# Substitutions in a nanobody designed against RsfS

The target is ribosomal silencing factor RsfS from Candidatus Schekmanbacteria.

Target sequence: MQAVQFALDKKAEEPVVFDVRKFTSIADYFFICHGNSDRQVKAITENIIEQFKNTGIKHLSAEGFGQCTWVILDYSDVIVHVFRKEERDYYNLEGLWGDATRVKIATAKKQG

Starting nanobody, numbered sequentially along the chain: QVQLQESGGGLVQAGGSLRLSCAASEHTVNYYDMGWFRQAPGKEREFVAAISWNGRHTYYADSVKGRFTISRDNAKRTQYLQMSSLKPEDTAVYYCAARLPGPSPDRAEYYHYWGQGTQVTVSS

Backbone model:
Amino acid sequence: MQAVQFALDKKAEEPVVFDVRKFTSIADYFFICHGNSDRQVKAITENIIEQFKNTGIKHLSAEGFGQCTWVILDYSDVIVHVFRKEERDYYNLEGLWGDATRVKIATAKKQG
Amino acid sequence: QVQLQESGGGLVQAGGSLRLSCAASEHTVNYYDMGWFRQAPGKEREFVAAISWNGRHTYYADSVKGRFTISRDNAKRTQYLQMSSLKPEDTAVYYCAARLPGPSPDRAEYYHYWGQGTQVTVSS
């Protein structure tokens, strides 16, 4: 859930978390969000990397960072997908994982 | 665990055709993008073709475009590589592979599961 907050800090849009443990052995959760431009995707991705690094956590791998139209960060138990909006719609990973349980995202509101 | 098994390799004359198949052990393979890679003796493994989980996006190495066609049948948990106009330089061990969907279908390091390979030999 820390990745969700790091993404929201850079205005990531439409965050979704899927519990995929029943569907694959590769990860426990997928976090999917988007930015509206490749520059925003880069900013979101860089913040996630930096904030996890500040807590002593490094990704095992990163994919797509050169183009920033679809970036994947592998944090072992959590796979982070940061899309440009057009690519999110085009590849439709949410349709693929439609049967997986969506994890509720805690709000950051003060009056909680 | 997804297990992948290639079949359909063999010896063929230049100009001929072969169809490779890759069968998966579990229906969960239907959540994965699938690819084909090949390795000739003394050479590095190279990308051949890939197909998305829903079959809508296909990718080919420049060296095989127009000659090879990748397809999949999710009901049968199987993907296929139709090879036509084969050349001696297509001689290699062909590997089937699967990965969670991602933007780099041509990068072997992002594929999670691999078959054991099937030999394709194209004679002159």

All structures and outcomes here are computational predictions, not measurements.

## Trial 1

Changing the binder's Trp53 to Arg, in CDR2, makes its predicted hold on the target much looser. Trp53 rests against target Leu96, and with Arg the nanobody cannot be placed reliably. A flexible, charged side chain is probably a poor partner for that leucine. The starting design remains the baseline.

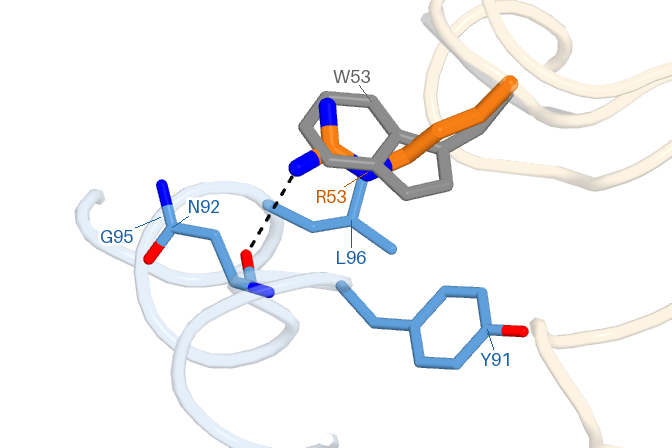
Trp53 to Arg, with the old side chain in gray, the new one in orange, and target Tyr91, Asn92, Gly95 and Leu96 in blue. Each close-up shows one of several predicted models, with close polar atoms joined by dashes; a bond that most other predictions lack is treated as absent in the text.

## Trial 2

The substitutions Thr28 to Ser in CDR1 and Leu100 to Phe in CDR3 together compromise predicted affinity. Ser28, like Thr, only grazes target Phe23. Phe100 keeps the leucine's contacts with target Ile26, Phe30 and Trp97 and also reaches Thr24. The rigid ring may fit this hydrophobic patch less well, though neither substitution is tested alone. Both are dropped.

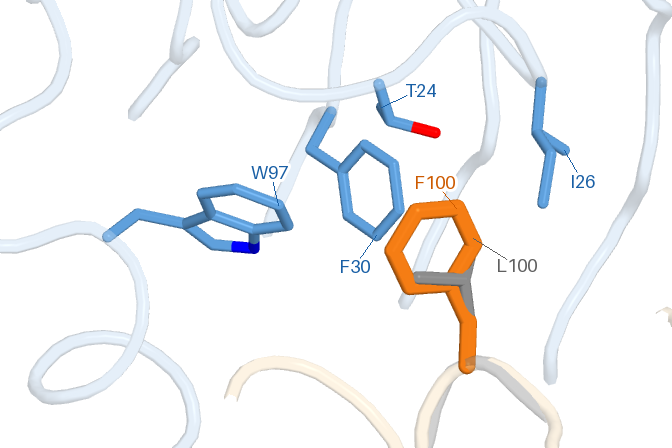
Leu100 to Phe, with target Thr24, Ile26, Phe30 and Trp97.

## Trial 3

The variant with Tyr32 to Gly in CDR1 and Ser104 to Leu in CDR3 is modelled as strongly affinity-lowering. In the baseline, Tyr32 hydrogen-bonds to target Thr24 and lies against Ile26, while Ser104 bonds to target Glu63 through both backbone and side chain. The substitutions remove both hydroxyls and a ring. No dependable complex emerges, and the baseline stands.

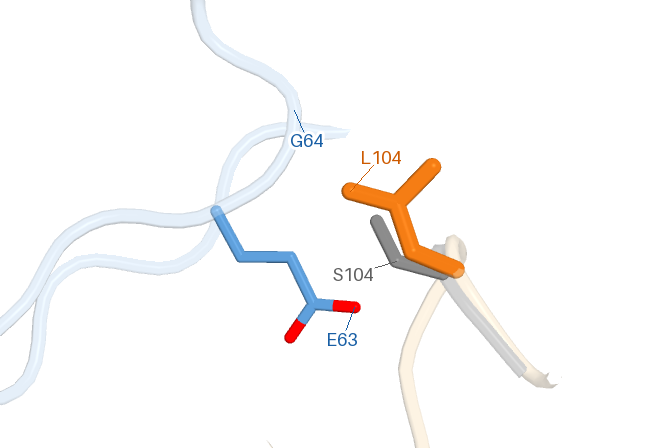
Ser104 to Leu, beside target Glu63 and Gly64.

## Trial 4

Changing Tyr31 to Lys in CDR1 and His57 to Arg in CDR2 makes the predicted hold tighter. Lys31 gives up the tyrosine's contact with target Phe23 but keeps Leu96 and Trp97. It adds a hydrogen bond to the Leu96 backbone and a salt bridge to target Asp99. Arg57 still touches target Tyr90 and Tyr91, without the histidine's hydrogen bond to Tyr90.

Lysine plausibly suits this spot because its hydrocarbon stem can cover nonpolar residues while its amine reaches polar partners, but the gain belongs to the pair. Both substitutions enter the baseline.

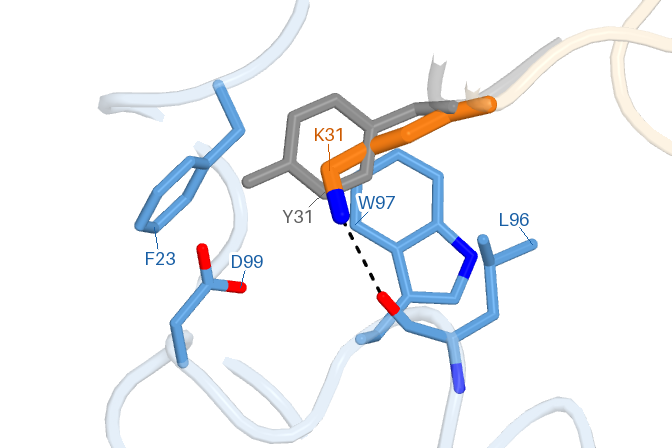
Tyr31 to Lys, with target Phe23, Leu96, Trp97 and Asp99.

## Trial 5

The substitutions Tyr59 to Phe in CDR2 and Ser104 to Thr boost predicted affinity. Neither residue at position 59 makes lasting contact with the target. Thr104 keeps the serine's packing and both hydrogen bonds with target Glu63. Its extra methyl might steady the loop, but the unchanged contacts do not explain the gain. Both are carried forward.

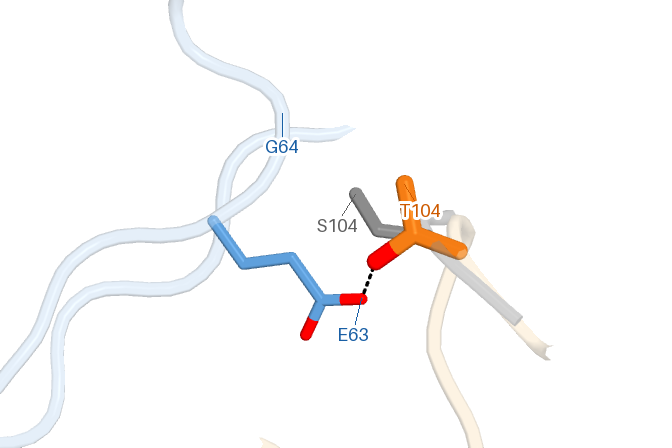
Ser104 to Thr, beside target Glu63 and Gly64.

## Trial 6

The variant with Thr28 to Ile and, in CDR3, Pro103 to Phe is computed to be strongly affinity-lowering. Ile28 makes fuller contact with target Phe23. Pro103 sits against target Glu63, Trp70 and Ile72, whereas Phe leaves the latter two for Gly64 and Gln67. It gains a backbone hydrogen bond to Glu63, but binder Thr104 loses a hydrogen bond to that residue. The larger ring may be unseating the loop. Neither substitution is kept.

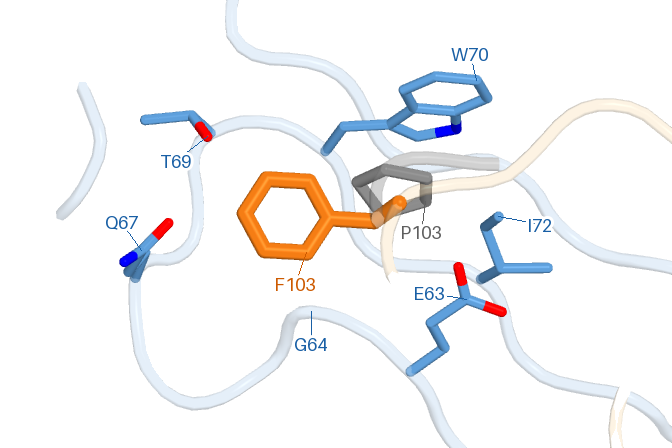
Pro103 to Phe, with target Glu63, Gly64, Gln67, Trp70 and Ile72.

## Trial 7

Changing Leu100 to Tyr and Tyr113 to Phe, both in CDR3, makes the expected hold much looser. Both original residues touch target Ile26, and Tyr113 also hydrogen-bonds to target Ser25. The variant has no reliable placement. Adding a bulky phenol to the hydrophobic patch could be responsible, as could removing the hydroxyl that meets Ser25. The baseline is unchanged.

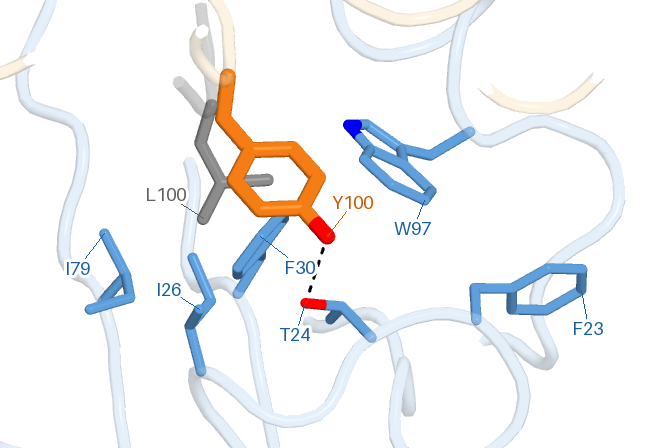
Leu100 to Tyr, with target residues including Ile26, Phe30, Ile79 and Trp97.

## Trial 8

The substitutions Tyr32 to His and Thr104 to Gln severely compromise predicted affinity. The baseline residues hydrogen-bond to target Thr24 and Glu63, respectively, while the variant's binding geometry is uncertain. His and Gln can also form hydrogen bonds, which suggests that reach and shape matter at one or both sites. The pair is discarded.

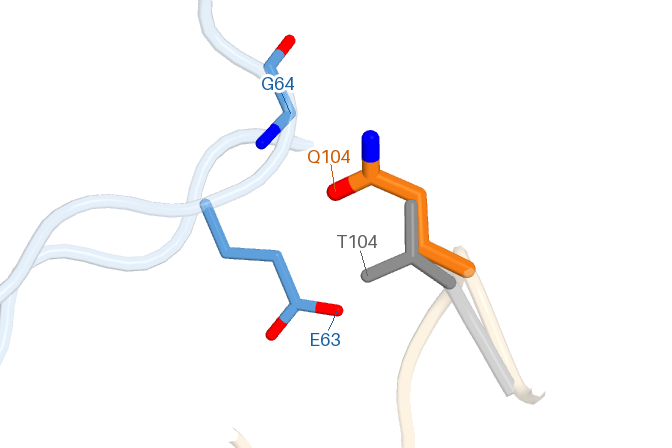
Thr104 to Gln, with the variant overlaid on the earlier design's pose beside target Glu63 and Gly64.

## Trial 9

The Thr28 to Glu variant is modelled as affinity-enhancing. Where Thr only brushes target Phe23, Glu settles against target Thr24, and binder Tyr32 now packs against Thr24 as well. No salt bridge appears, so the benefit may come from a longer side chain seating CDR1 more snugly. Glu28 joins the baseline.

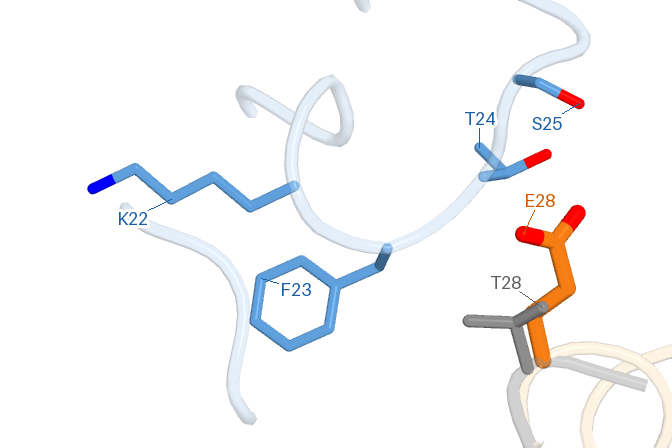
Thr28 to Glu, with target Lys22, Phe23, Thr24 and Ser25.

## Trial 10

Changing Trp53 to Glu and Pro103 to Ala makes the predicted hold much looser. Glu puts a charge where the indole covers target Leu96, and Ala removes the ring that meets target Trp70 and Ile72, probably also making CDR3 more flexible. The resulting complex is too uncertain to interpret, and either substitution could be responsible. Both are dropped.

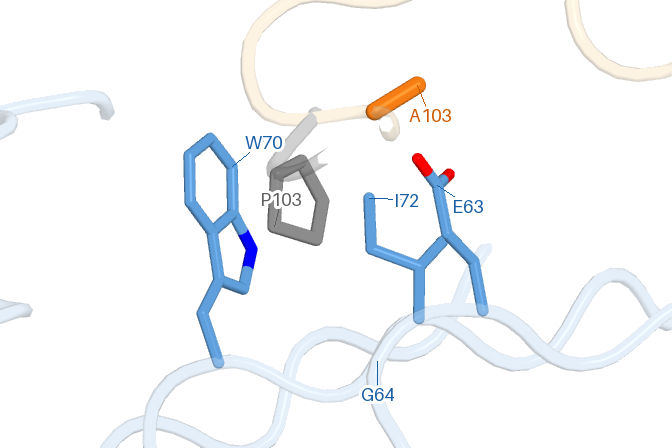
Pro103 to Ala, with the variant overlaid on the earlier design's pose near target Glu63, Gly64, Trp70 and Ile72.

## Trial 11

The Tyr32 to Ile substitution severely compromises predicted affinity. Tyr32 hydrogen-bonds to target Thr24 and lies against both Thr24 and Ile26, while Ile makes no persistent target contact. Hydrophobicity alone seems insufficient here, since the shorter, branched side chain offers neither the ring's reach nor its hydroxyl. Tyr32 stays.

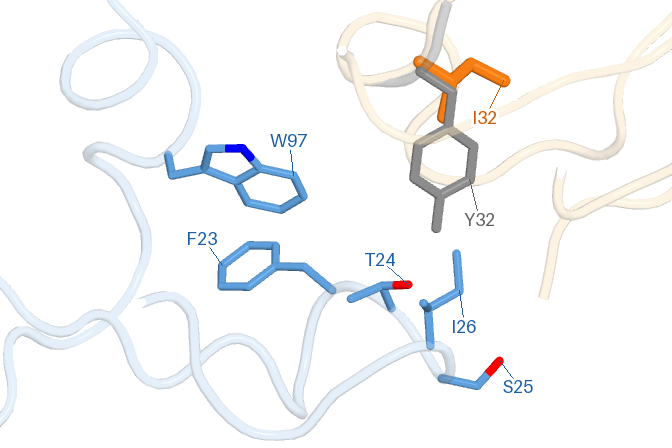
Tyr32 to Ile, with target Phe23, Thr24, Ser25, Ile26 and Trp97.

## Trial 12

The variant with Pro101 to Phe, in CDR3, is computed to be strongly affinity-lowering. In the baseline, Pro101 only skims target Trp70, Ile72, His81, Leu93 and Leu96. With Phe, no convincing bound arrangement is found. Light contact need not mean room for a large ring, and proline may also be holding the loop in shape. Pro101 is retained.

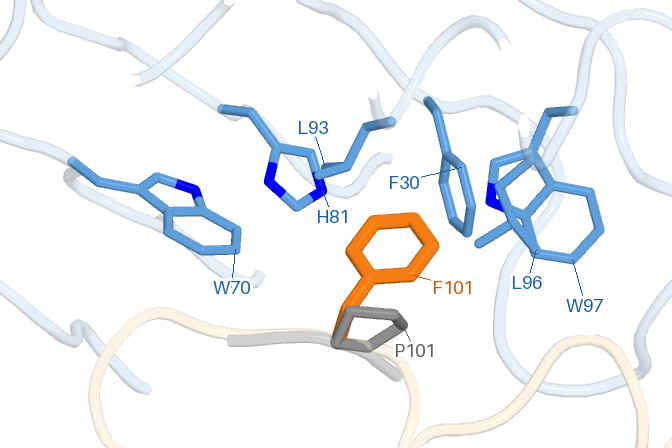
Pro101 to Phe, with target Phe30, Trp70, His81, Leu93, Leu96 and Trp97.

## Trial 13

Changing Trp53 to Tyr and, in CDR3, Tyr110 to Gln makes the modelled hold looser. Tyr53 keeps contact with target Leu96 and adds a hydrogen bond to the backbone of target Tyr91. Gln110 still touches target Glu63 but loses the bond to the backbone of target Ala62, which binder Arg107 picks up.

Elsewhere, binder Pro101 gains contact with target Leu93, and binder Thr104 stops packing against Glu63. Poorer packing around Glu63 may outweigh the new bonds, though the contacts do not settle the cause. The baseline stands.

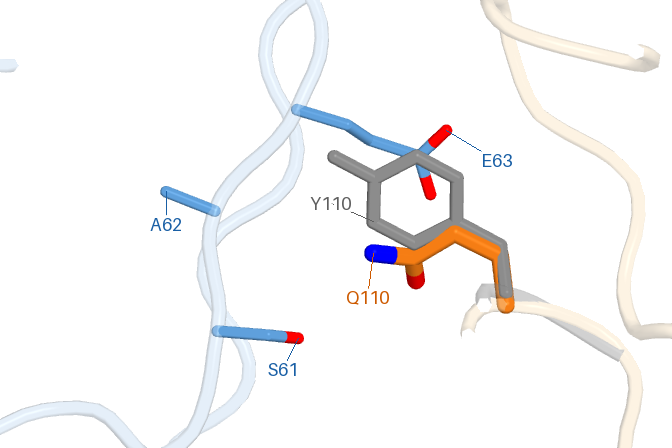
Tyr110 to Gln, with target Ser61, Ala62 and Glu63.

## Trial 14

The substitutions Pro101 to Val and Thr104 to Ile severely compromise expected affinity. Val lacks proline's backbone constraint, and Ile keeps threonine's branching without the hydroxyl that bonds to target Glu63. Either loss could explain why the nanobody no longer has a well-defined position on the target. Neither substitution is kept.

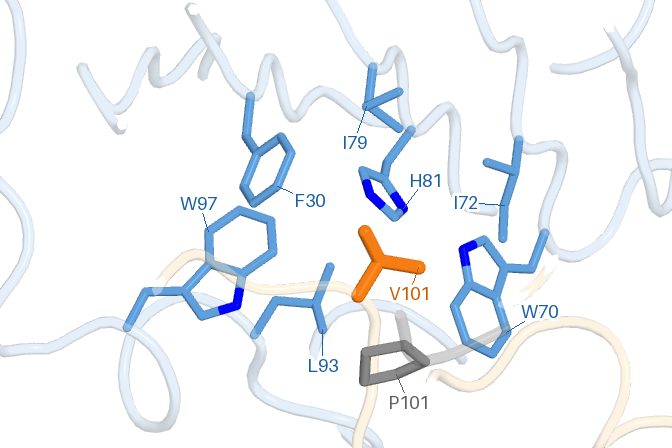
Pro101 to Val, with target residues including Trp70, Ile72, His81 and Leu93.

## Trial 15

The Leu100 to Arg variant is predicted to be strongly affinity-lowering. Leucine nestles against target Ile26, Phe30 and Trp97, whereas Arg makes only glancing contact with target Ile26, Ser61, Ile72, Asp74 and Ile79. Binder Tyr32 also loses its packing against target Thr24. The charged group appears unable to settle into the hydrophobic patch, and it forms no compensating salt bridge with Asp74. Leu100 stays.

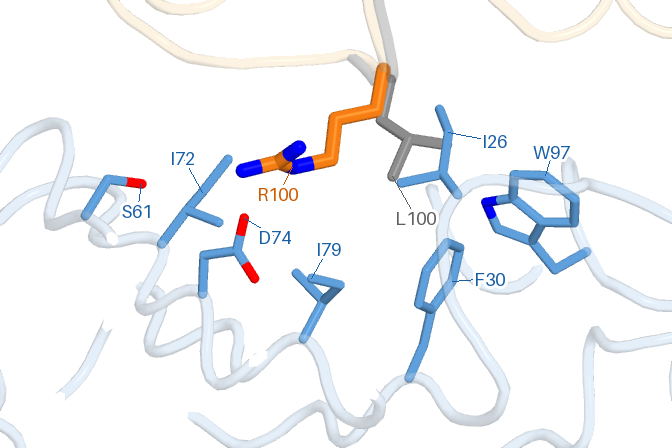
Leu100 to Arg, with target Ile26, Phe30, Ser61, Ile72, Asp74, Ile79 and Trp97.

## Trial 16

Changing Tyr32 to Thr and Trp53 to Val makes the predicted hold looser. Thr32 loses the tyrosine's contacts with target Thr24 and Ile26, while Val53 still meets target Leu96. Binder Glu28 gains contact with target Phe23 and a hydrogen bond to Thr24, and binder Pro101 gains contact with target Leu93. These additions may explain why the setback is smaller than with Ile32. Both substitutions are dropped.

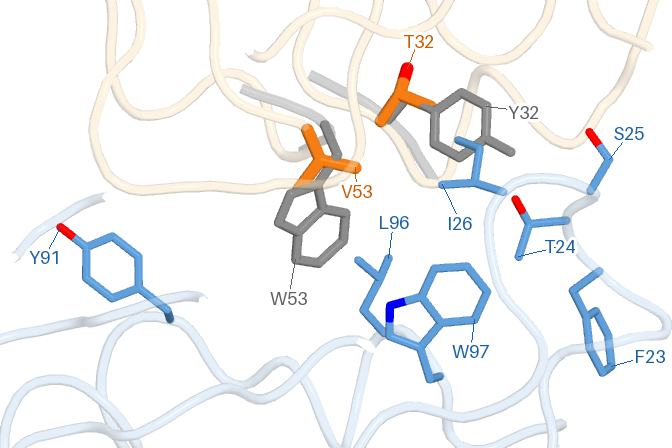
Tyr32 to Thr and Trp53 to Val, with target residues including Phe23, Thr24, Ile26, Tyr91 and Leu96.

## The final design and what the target favors

The best design is the baseline from trial 9, carrying Thr28 to Glu, Tyr31 to Lys, His57 to Arg, Tyr59 to Phe and Ser104 to Thr. It is predicted to bind far better than the start, with a confidently modelled interface.

Final sequence: QVQLQESGGGLVQAGGSLRLSCAASEHEVNKYDMGWFRQAPGKEREFVAAISWNGRRTFYADSVKGRFTISRDNAKRTQYLQMSSLKPEDTAVYYCAARLPGPTPDRAEYYHYWGQGTQVTVSS

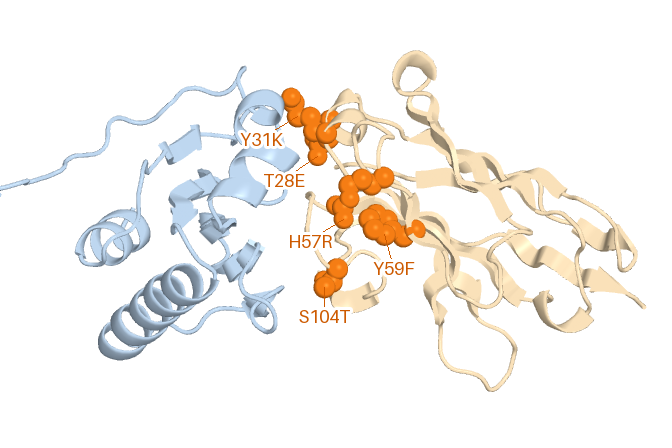
The final complex, with the target in pale blue, the binder in pale orange and the side chains that differ from the start as orange spheres.

The predictions favor compact nonpolar residues in the binder's CDR3: Leu100 against target Ile26, Phe30 and Trp97, and Pro103 against target Trp70 and Ile72. Binder Pro101 is also preferred, despite its light contact. Target Glu63 takes polar partners, with a salt bridge from binder Arg99 and hydrogen bonds from the small hydroxyl-bearing Thr104, while binder Tyr110 bonds to the neighboring Ala62 backbone.

Along the target's Thr24 to Ile26 loop, the favored binder has Tyr32 supplying both ring and hydroxyl, supported by Glu28, His112 and Tyr113. Binder Lys31 and Trp53 cover target Leu96, and binder Arg57 rests on target Tyr91. Lys31 keeps its hydrogen bond to the Leu96 backbone in the final model, though its salt bridge is no longer seen.

The clearest things to avoid, each predicted to be costly on its own, are Arg at binder positions 53 or 100, Ile at 32 and Phe at 101. Aromatic rings at 100, replacement of Pro103, and Leu, Ile or Gln at 104 also look unfavorable, although that evidence comes only from paired substitutions.